# Mutating an antibody Fv against a bacterial DUF1653 domain-containing protein

A surface crowded with charges is awkward to bind, because each charged group that gets covered must trade water for another partner. The site on this bacterial DUF1653 domain-containing protein posed that problem: glutamates and aspartates lay among lysines, an arginine and a few aliphatic side chains, across an N-terminal helix and nearby strands.

Target sequence: MDELEKRKIELRNHKGKIVRHFKGKDYLILDFAIYTETEEELVIYKALYSNCGVFARPIDMFVSEVDHRKYPQINQKLRFELVESIS

Starting Fv: VH: EVQLVQSGAEVKKPGSSVKVSCKASGGYLYYYAISWVRQAPGQGLEWMGGIILYFGTTNYAQKFQGRVTITADESTSTAYMELSSLRSEDTAVYYCARRYALNSPRYTNTTSWGQGTLVTVSS VL: NFMLTQPHSVSESPGKTVTISCTRSSGSIGDGKIYWYQQRPGSAPTTVIYRNDKRSSGVPDRFSGSIDSSSNSASLTISGLKTEDEADYYCQSSEFLSPEMVFGGGTKLTVL

Predicted structure:
Amino acid sequence: MDELEKRKIELRNHKGKIVRHFKGKDYLILDFAIYTETEEELVIYKALYSNCGVFARPIDMFVSEVDHRKYPQINQKLRFELVESIS
Amino acid sequence: EVQLVQSGAEVKKPGSSVKVSCKASGGYLYYYAISWVRQAPGQGLEWMGGIILYFGTTNYAQKFQGRVTITADESTSTAYMELSSLRSEDTAVYYCARRYALNSPRYTNTTSWGQGTLVTVSS
Amino acid sequence: NFMLTQPHSVSESPGKTVTISCTRSSGSIGDGKIYWYQQRPGSAPTTVIYRNDKRSSGVPDRFSGSIDSSSNSASLTISGLKTEDEADYYCQSSEFLSPEMVFGGGTKLTVL
């Protein structure tokens, strides 16, 4: 089974949840959109820091792994990981 | 490289129904357009209908509206096409075809074809 | 509703170039993406060109696809023809958001 496709299917269940980028910043997943010019699916997400900007990124990049050749000191596997929050 | 594996050949009487399965072995259906295409002996390719689970859409060619039902089971990665009120003109090879429905740098939009299922309708 | 029209047959000698046309009857050829399928007798179709001009994996670069807005058509071009290229060829249009496949009538390519 394709791991990237599994991650995309699962991510669609995380609307309204918080994810952590591997550089340590947290984001709220707002929604999913199709960019009509490229026909690609985008993740729409909001920074939970600074001015709380809203961003869009192709879902295939969003669910991809950290390039550990470029970032050898990063332990996080995925570029964005769900923040387990409620206790 | 997902293989589409269809159910075996069938011989049917006029007025009956046939249900053909199409399993995407080692793959998913959710992001894909799954189409059913038939080919009568010596004839071209004819689209019957299709489904895209991502969009929640099912479409049928007008010629088959009311006789064809297309469904999918994500848990088994299997799509189905059922054709009712069979006639001798429905004798054909029935293909399933799968194409990624969105654009992606990772997934090519090439069409994968099943091996075909011969349905023979004879009186 | 539109139709895609292909020549019934084309023929050419080994080593030469052939072009198979696919003309859309109404609307714009650019409203959808064009696919080309190769089918040998007794076999399922296989994809040679997807999304207008992209070759499927394993397809030789002597196969190419193109779109011409002025003639409202798509073309499959095969250069350096080989006898193994003899087959039926179908064009097909798909629009975004739709599972519909609109097929041309097919072209029998003979390599003399």

The structures and binding effects described here were all computed, and none was measured. Binder residues carry H: or L: for the heavy or light chain, and residues without a prefix belong to the target. Numbering runs sequentially along each chain, not by an antibody scheme. Each mutant was built from and compared with the parent, meaning the best design up to that point.

In the starting model, CDR-H1 lay along the N-terminal helix, CDR-H2 met Arg12, Ile34 and Glu41, and CDR-H3 stretched from Asp2 to Glu39 and Asp60. The light chain reached Ile34 and Glu39.

## H:p.Tyr30Phe/L:p.Glu100Tyr

This mutant ranked higher than the starting design. In CDR-H1, H:Tyr30 had rested against Ile9 and Arg12 and hydrogen-bonded to the arginine. Phenylalanine kept the packing without the bond, which suggested that the hydroxyl was dispensable.

Neither L:Glu100 nor L:Tyr100, in CDR-L3, made a lasting target contact, although removing a negative charge may have helped against an acidic site. The two effects could not be separated, and both mutations were carried forward.

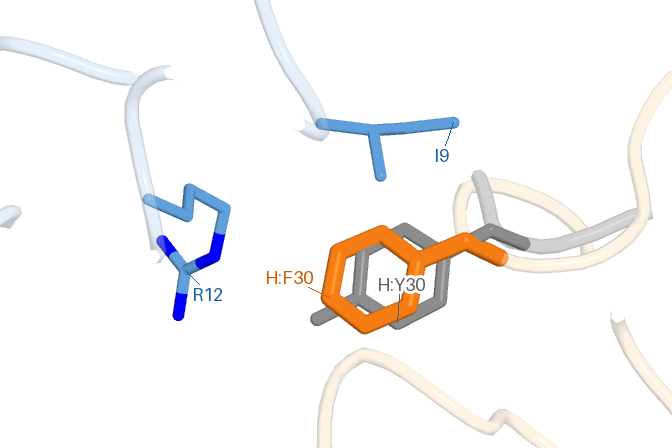
H:p.Tyr30Phe is shown with the old side chain in gray, the new one in orange, and target Ile9 and Arg12 in blue. Here and below, any dashes link polar atoms that lie close in one sampled model; the text follows the consensus of the predictions, so the two can differ.

## H:p.Tyr28Asp/H:p.Asn103Tyr

The modelled interaction got much weaker. H:Tyr28 in CDR-H1 had covered Met1, Glu5, Lys6 and Ile9, while H:Asn103 in CDR-H3 had hydrogen-bonded to the backbone of Thr38 and Glu39. The mutant could not be placed reliably, so its contacts were unknown. A carboxylate near Glu5 and a bulky ring at a close backbone contact were both plausible liabilities.

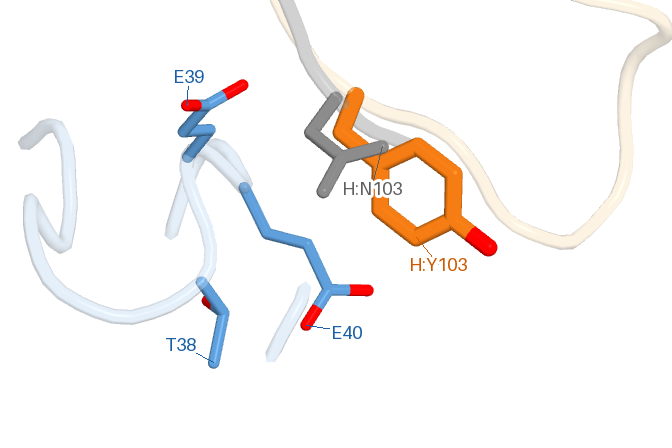
H:p.Asn103Tyr is shown beside target Thr38, Glu39 and Glu40.

## H:p.Asn103Ser/H:p.Asn109Arg

With these CDR-H3 mutations, the modelled interaction got stronger. The smaller H:Ser103 preserved the hydrogen bond to the Thr38 backbone and the main-chain pairing with Glu39, and its packing extended to Glu40. H:Asn109 had made no persistent contact, whereas H:Arg109 formed a salt bridge with Glu39, already a partner of L:Arg51 in the starting model. Better fit, charge pairing or both could have accounted for the gain. The pair became part of the parent.

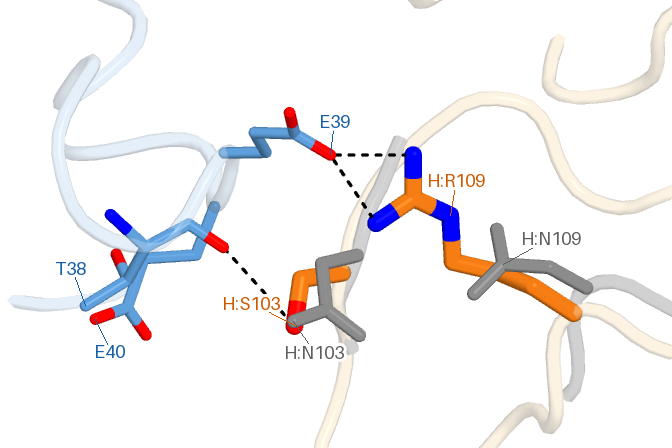
H:p.Asn103Ser/H:p.Asn109Arg is shown with target Thr38, Glu39 and Glu40.

## H:p.Phe30Arg/H:p.Arg106Pro

This pair ranked far below the parent. H:Phe30 had packed against Ile9 and Arg12, and H:Arg106 in CDR-H3 against Leu4. No trustworthy binding arrangement emerged for the mutant. On chemical grounds, the new arginine might have been repelled by Arg12, and proline might have bent the loop away from its contacts.

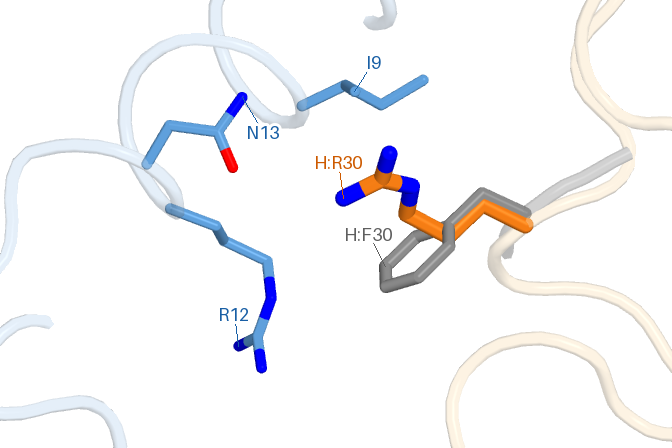
H:p.Phe30Arg is overlaid on the parent's pose, near target Ile9, Arg12 and Asn13.

## H:p.Tyr28Leu/H:p.Tyr100Phe

Replacing these tyrosines greatly weakened the modelled interaction. H:Leu28 only grazed Glu5, Lys6 and Ile9, where the ring had packed. In CDR-H3, H:Phe100 lacked the hydrogen bond that tyrosine had made to Lys8 and merely brushed that residue and Glu5.

The H:Arg109 salt bridge to Glu39 also disappeared, as did the packing of H:Ser103 with Glu40 and H:Pro105 with Asp60. Two apparently mild mutations seemed to have disturbed the seating of much of CDR-H3.

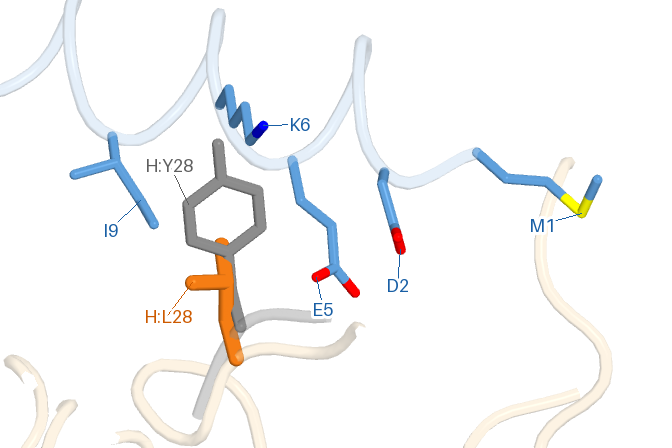
H:p.Tyr28Leu is shown among target Met1, Asp2, Glu5, Lys6 and Ile9.

## H:p.Tyr54Phe/H:p.Ser104Gly

The mutant ranked much lower. H:Tyr54 in CDR-H2 had hydrogen-bonded to Arg12 and Glu41 and packed against both and Ile34, but phenylalanine retained only a glancing contact with Ile34. Glycine gave up the bond from H:Ser104 to Asp60 and hardly reached Glu40 or Asp60.

Elsewhere, H:Ser103 lost its Thr38 bond and Glu40 packing, and H:Tyr107 lost its bond to Asp2. Each mutation removed a hydroxyl that had partnered charged residues, a likely cost, though their shares were unresolved.

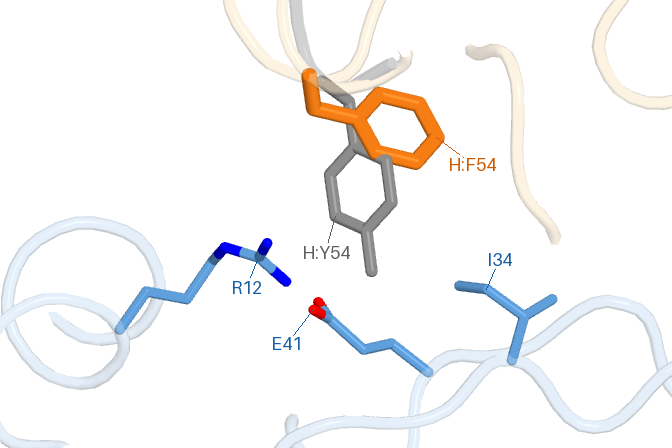
H:p.Tyr54Phe is shown facing target Arg12, Ile34 and Glu41.

## H:p.Gly27Leu/H:p.Phe30Asp

A far weaker modelled interaction followed these CDR-H1 mutations. In the parent, H:Gly27 had just skimmed Met1 and H:Phe30 had lain against Ile9 and Arg12. The mutant's placement was too uncertain to read. Aspartate could in principle have paired with Arg12, but it offered little surface for Ile9, and replacing glycine may also have strained the loop.

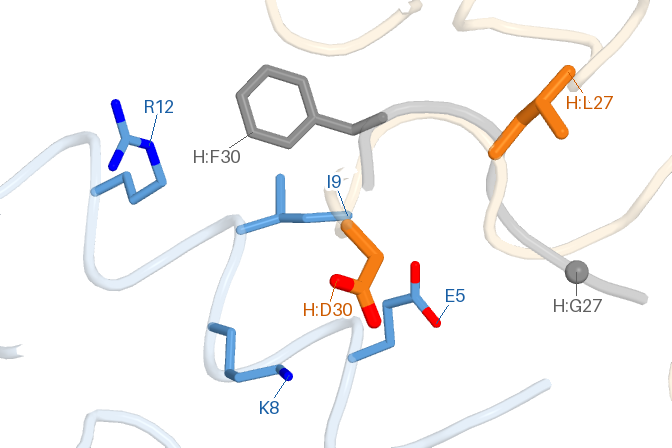
H:p.Gly27Leu/H:p.Phe30Asp is superimposed on the parent's pose, with target Glu5, Lys8, Ile9 and Arg12.

## H:p.Ser104Tyr

This single mutation put the design far lower in the ranking. H:Tyr104 still hydrogen-bonded to Asp60 and added packing against it and Leu4. H:Arg109 even gained salt bridges with Asp2 and Glu5. However, H:Pro105 moved from Asp60 to Glu40, H:Ser103 left Glu40, and H:Tyr31 came off Ile9.

The contacts alone did not explain so large a drop. The bigger side chain may have forced a poorer overall fit despite the new interactions.

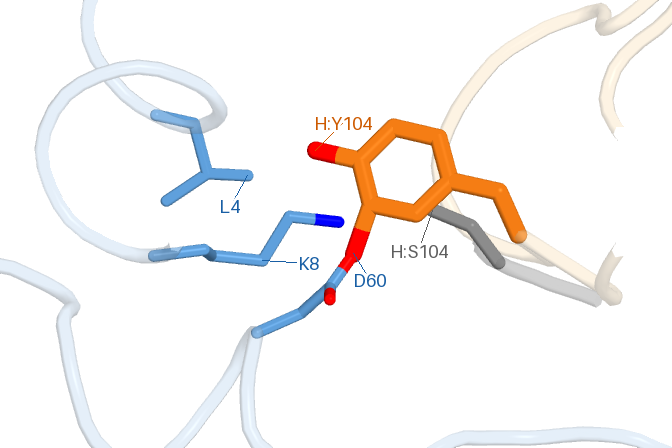
H:p.Ser104Tyr is shown with target Leu4, Lys8 and Asp60.

## H:p.Tyr28Arg

Arginine here made the modelled interaction much weaker. The tyrosine had spread over Met1, Glu5, Lys6 and Ile9, and without it no dependable pose was found. Although Glu5 offered an opposite charge, Lys6 was close too, and a broad ring probably suited this partly nonpolar helix face better than a flexible cation did.

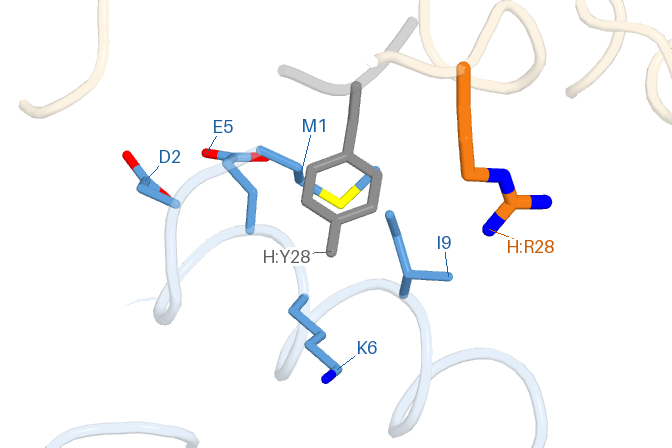
H:p.Tyr28Arg is shown near target Met1, Asp2, Glu5, Lys6 and Ile9.

## H:p.Tyr107Ser

The serine mutant ranked far lower than the parent. H:Tyr107 in CDR-H3 had packed against Asp2 and Leu4, with hydrogen bonds to Asp2 and the Glu5 backbone. Serine made no stable target contact, and the bond from H:Ser103 to the Thr38 backbone was lost as well, suggesting an effect that spread along the loop.

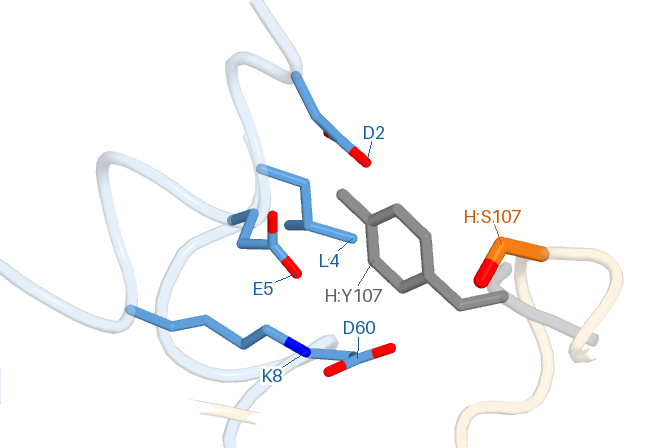
H:p.Tyr107Ser is shown with target Asp2, Leu4, Glu5, Lys8 and Asp60.

## H:p.Tyr107Val

Valine left the ranking essentially unchanged, and the parent kept its tyrosine. Like serine, H:Val107 had no sustained contact with the target, so losing the tyrosine's direct contacts could not by itself explain the serine result. This time the H:Ser103 bond to Thr38 survived. A hydrophobic, beta-branched residue may have supported the shape of CDR-H3 where serine could not.

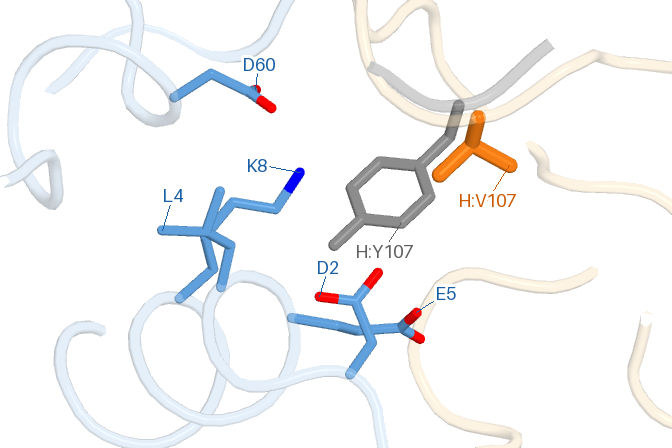
H:p.Tyr107Val is shown beside target Asp2, Leu4, Glu5, Lys8 and Asp60.

## H:p.Gly26Met/H:p.Tyr28Ile

The modelled interaction got weaker. H:Gly26 had sat at the fringe of Met1 and Asp2, and the longer methionine only brushed Met1. H:Ile28 packed against Glu5 and Ile9 but lacked the tyrosine's contacts with Met1 and Lys6. Reduced coverage of the helix was a reasonable explanation, although a cost from replacing the CDR-H1 glycine could not be excluded.

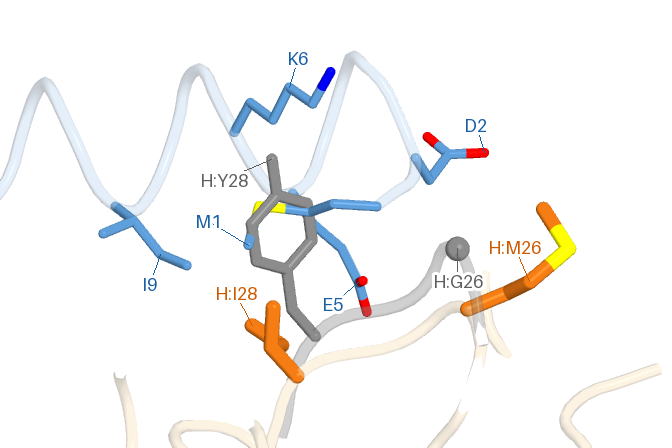
H:p.Gly26Met/H:p.Tyr28Ile is shown alongside target Met1, Asp2, Glu5, Lys6 and Ile9.

## H:p.Tyr100Arg

This mutant ranked higher and became the parent. The hydrogen bond from H:Tyr100 to Lys8 gave way to a salt bridge between H:Arg100 and Glu5. The arginine also lay near the like charge of Lys8, but the new pairing apparently outweighed any repulsion. H:Tyr107 adjusted too, packing against Glu5 instead of Leu4 and releasing its bond to the Glu5 backbone. With no accompanying mutation, the gain could be assigned to this substitution.

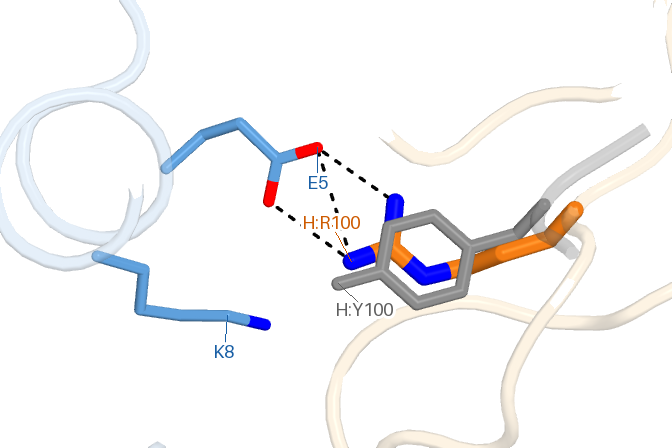
H:p.Tyr100Arg is shown with target Glu5 and Lys8.

## H:p.Tyr54Phe/H:p.Leu102Lys

Together these mutations sharply weakened the modelled interaction. H:Tyr54 had hydrogen-bonded to Arg12 and Glu41, and H:Leu102 in CDR-H3 had rested on Ile34. The mutant could not be positioned with any certainty. Removing the hydroxyl and bringing a charge to a hydrophobic contact could each have been costly. Both mutants containing H:Phe54 fared badly, but neither isolated it.

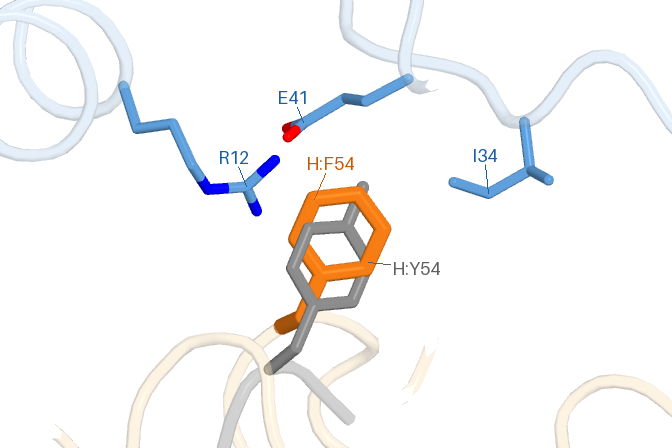
H:p.Tyr54Phe is shown next to target Arg12, Ile34 and Glu41.

## H:p.Tyr28Ile/H:p.Phe55Leu

The design ranked lower with these two rings replaced. H:Ile28 packed only against Glu5, giving up Lys6 and Ile9, and H:Leu55 in CDR-H2 did not maintain the phenylalanine's contact with Ile34. H:Tyr31 lost its packing with Glu5 and Ile9, and H:Tyr54 its bond to Arg12. L:Leu97 picked up Ile34, but that apparently did not compensate for the shorter reach of the aliphatic side chains.

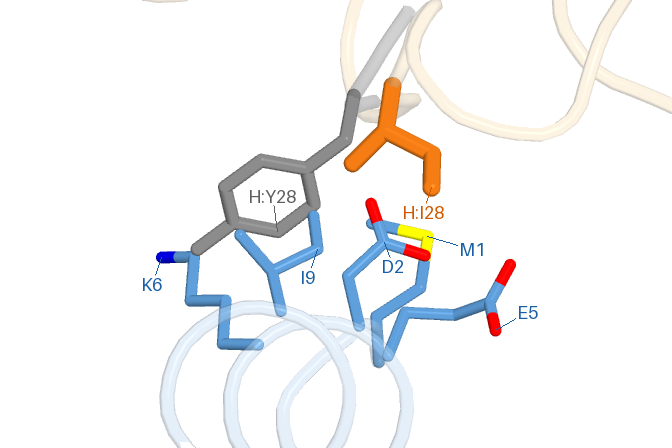
H:p.Tyr28Ile is shown with target Met1, Asp2, Glu5, Lys6 and Ile9.

## H:p.Tyr107Ser/L:p.Phe96Leu

This combination gave a weaker modelled interaction. H:Ser107 dropped the tyrosine's hydrogen bond to Asp2 and its packing with Asp2 and Glu5. In CDR-L3, L:Leu96 kept the phenylalanine's contact with Glu39 but lost Ile34, which L:Leu97 again took up. The penalty was smaller than for H:p.Tyr107Ser alone, but the parent had changed in between, so this was no proof that leucine helped.

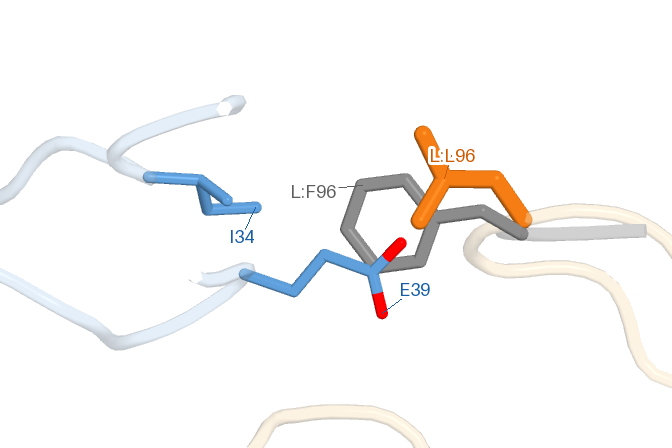
L:p.Phe96Leu is shown beside target Ile34 and Glu39.

## The design with H:p.Tyr30Phe/H:p.Tyr100Arg/H:p.Asn103Ser/H:p.Asn109Arg/L:p.Glu100Tyr

The best design carried these five mutations and ranked far higher than the starting Fv. Its interface was predicted with moderate confidence.

Final Fv: VH: EVQLVQSGAEVKKPGSSVKVSCKASGGYLFYYAISWVRQAPGQGLEWMGGIILYFGTTNYAQKFQGRVTITADESTSTAYMELSSLRSEDTAVYYCARRRALSSPRYTRTTSWGQGTLVTVSS VL: NFMLTQPHSVSESPGKTVTISCTRSSGSIGDGKIYWYQQRPGSAPTTVIYRNDKRSSGVPDRFSGSIDSSSNSASLTISGLKTEDEADYYCQSSEFLSPYMVFGGGTKLTVL

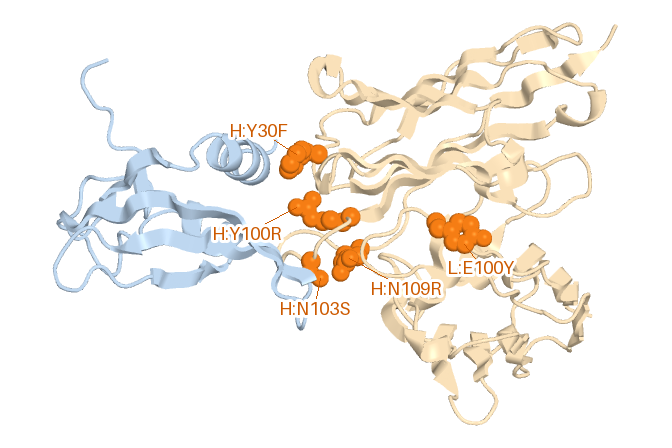
The whole final complex is shown with the target in pale blue, the binder in pale orange, and the side chains that differ from the start as orange spheres.

## What this target wants from a binder

Along the N-terminal helix, the predictions favored aromatic coverage: H:Tyr28 over Glu5, Lys6 and Ile9, H:Phe30 against Ile9 and Arg12, and the unmutated H:Tyr31 linking the helix to Glu41. The best model also kept the hydroxyl-bearing H:Tyr54 between Arg12 and Glu41, and surrounded Ile34 with hydrophobic H:Phe55, H:Leu102 and L:Phe96.

Positive charge was favored where it met a particular carboxylate, most clearly H:Arg100 at Glu5 and, as part of a pair, H:Arg109 at Glu39. Small polar residues suited the CDR-H3 tip, with H:Ser103 along the Thr38 and Glu39 backbone and H:Ser104 at Asp60. Either H:Tyr107 or H:Val107 was acceptable in the parent where they were compared.

The clearest things to avoid, from single mutants, were H:Arg28, a bulky H:Tyr104 and H:Ser107. With less certainty, because they came from double mutants, the predictions also disfavored aliphatic or acidic replacements for H:Tyr28, charges in place of H:Phe30 or H:Leu102, smaller side chains around Ile34, and removal of the hydroxyls of H:Tyr54 and H:Ser104.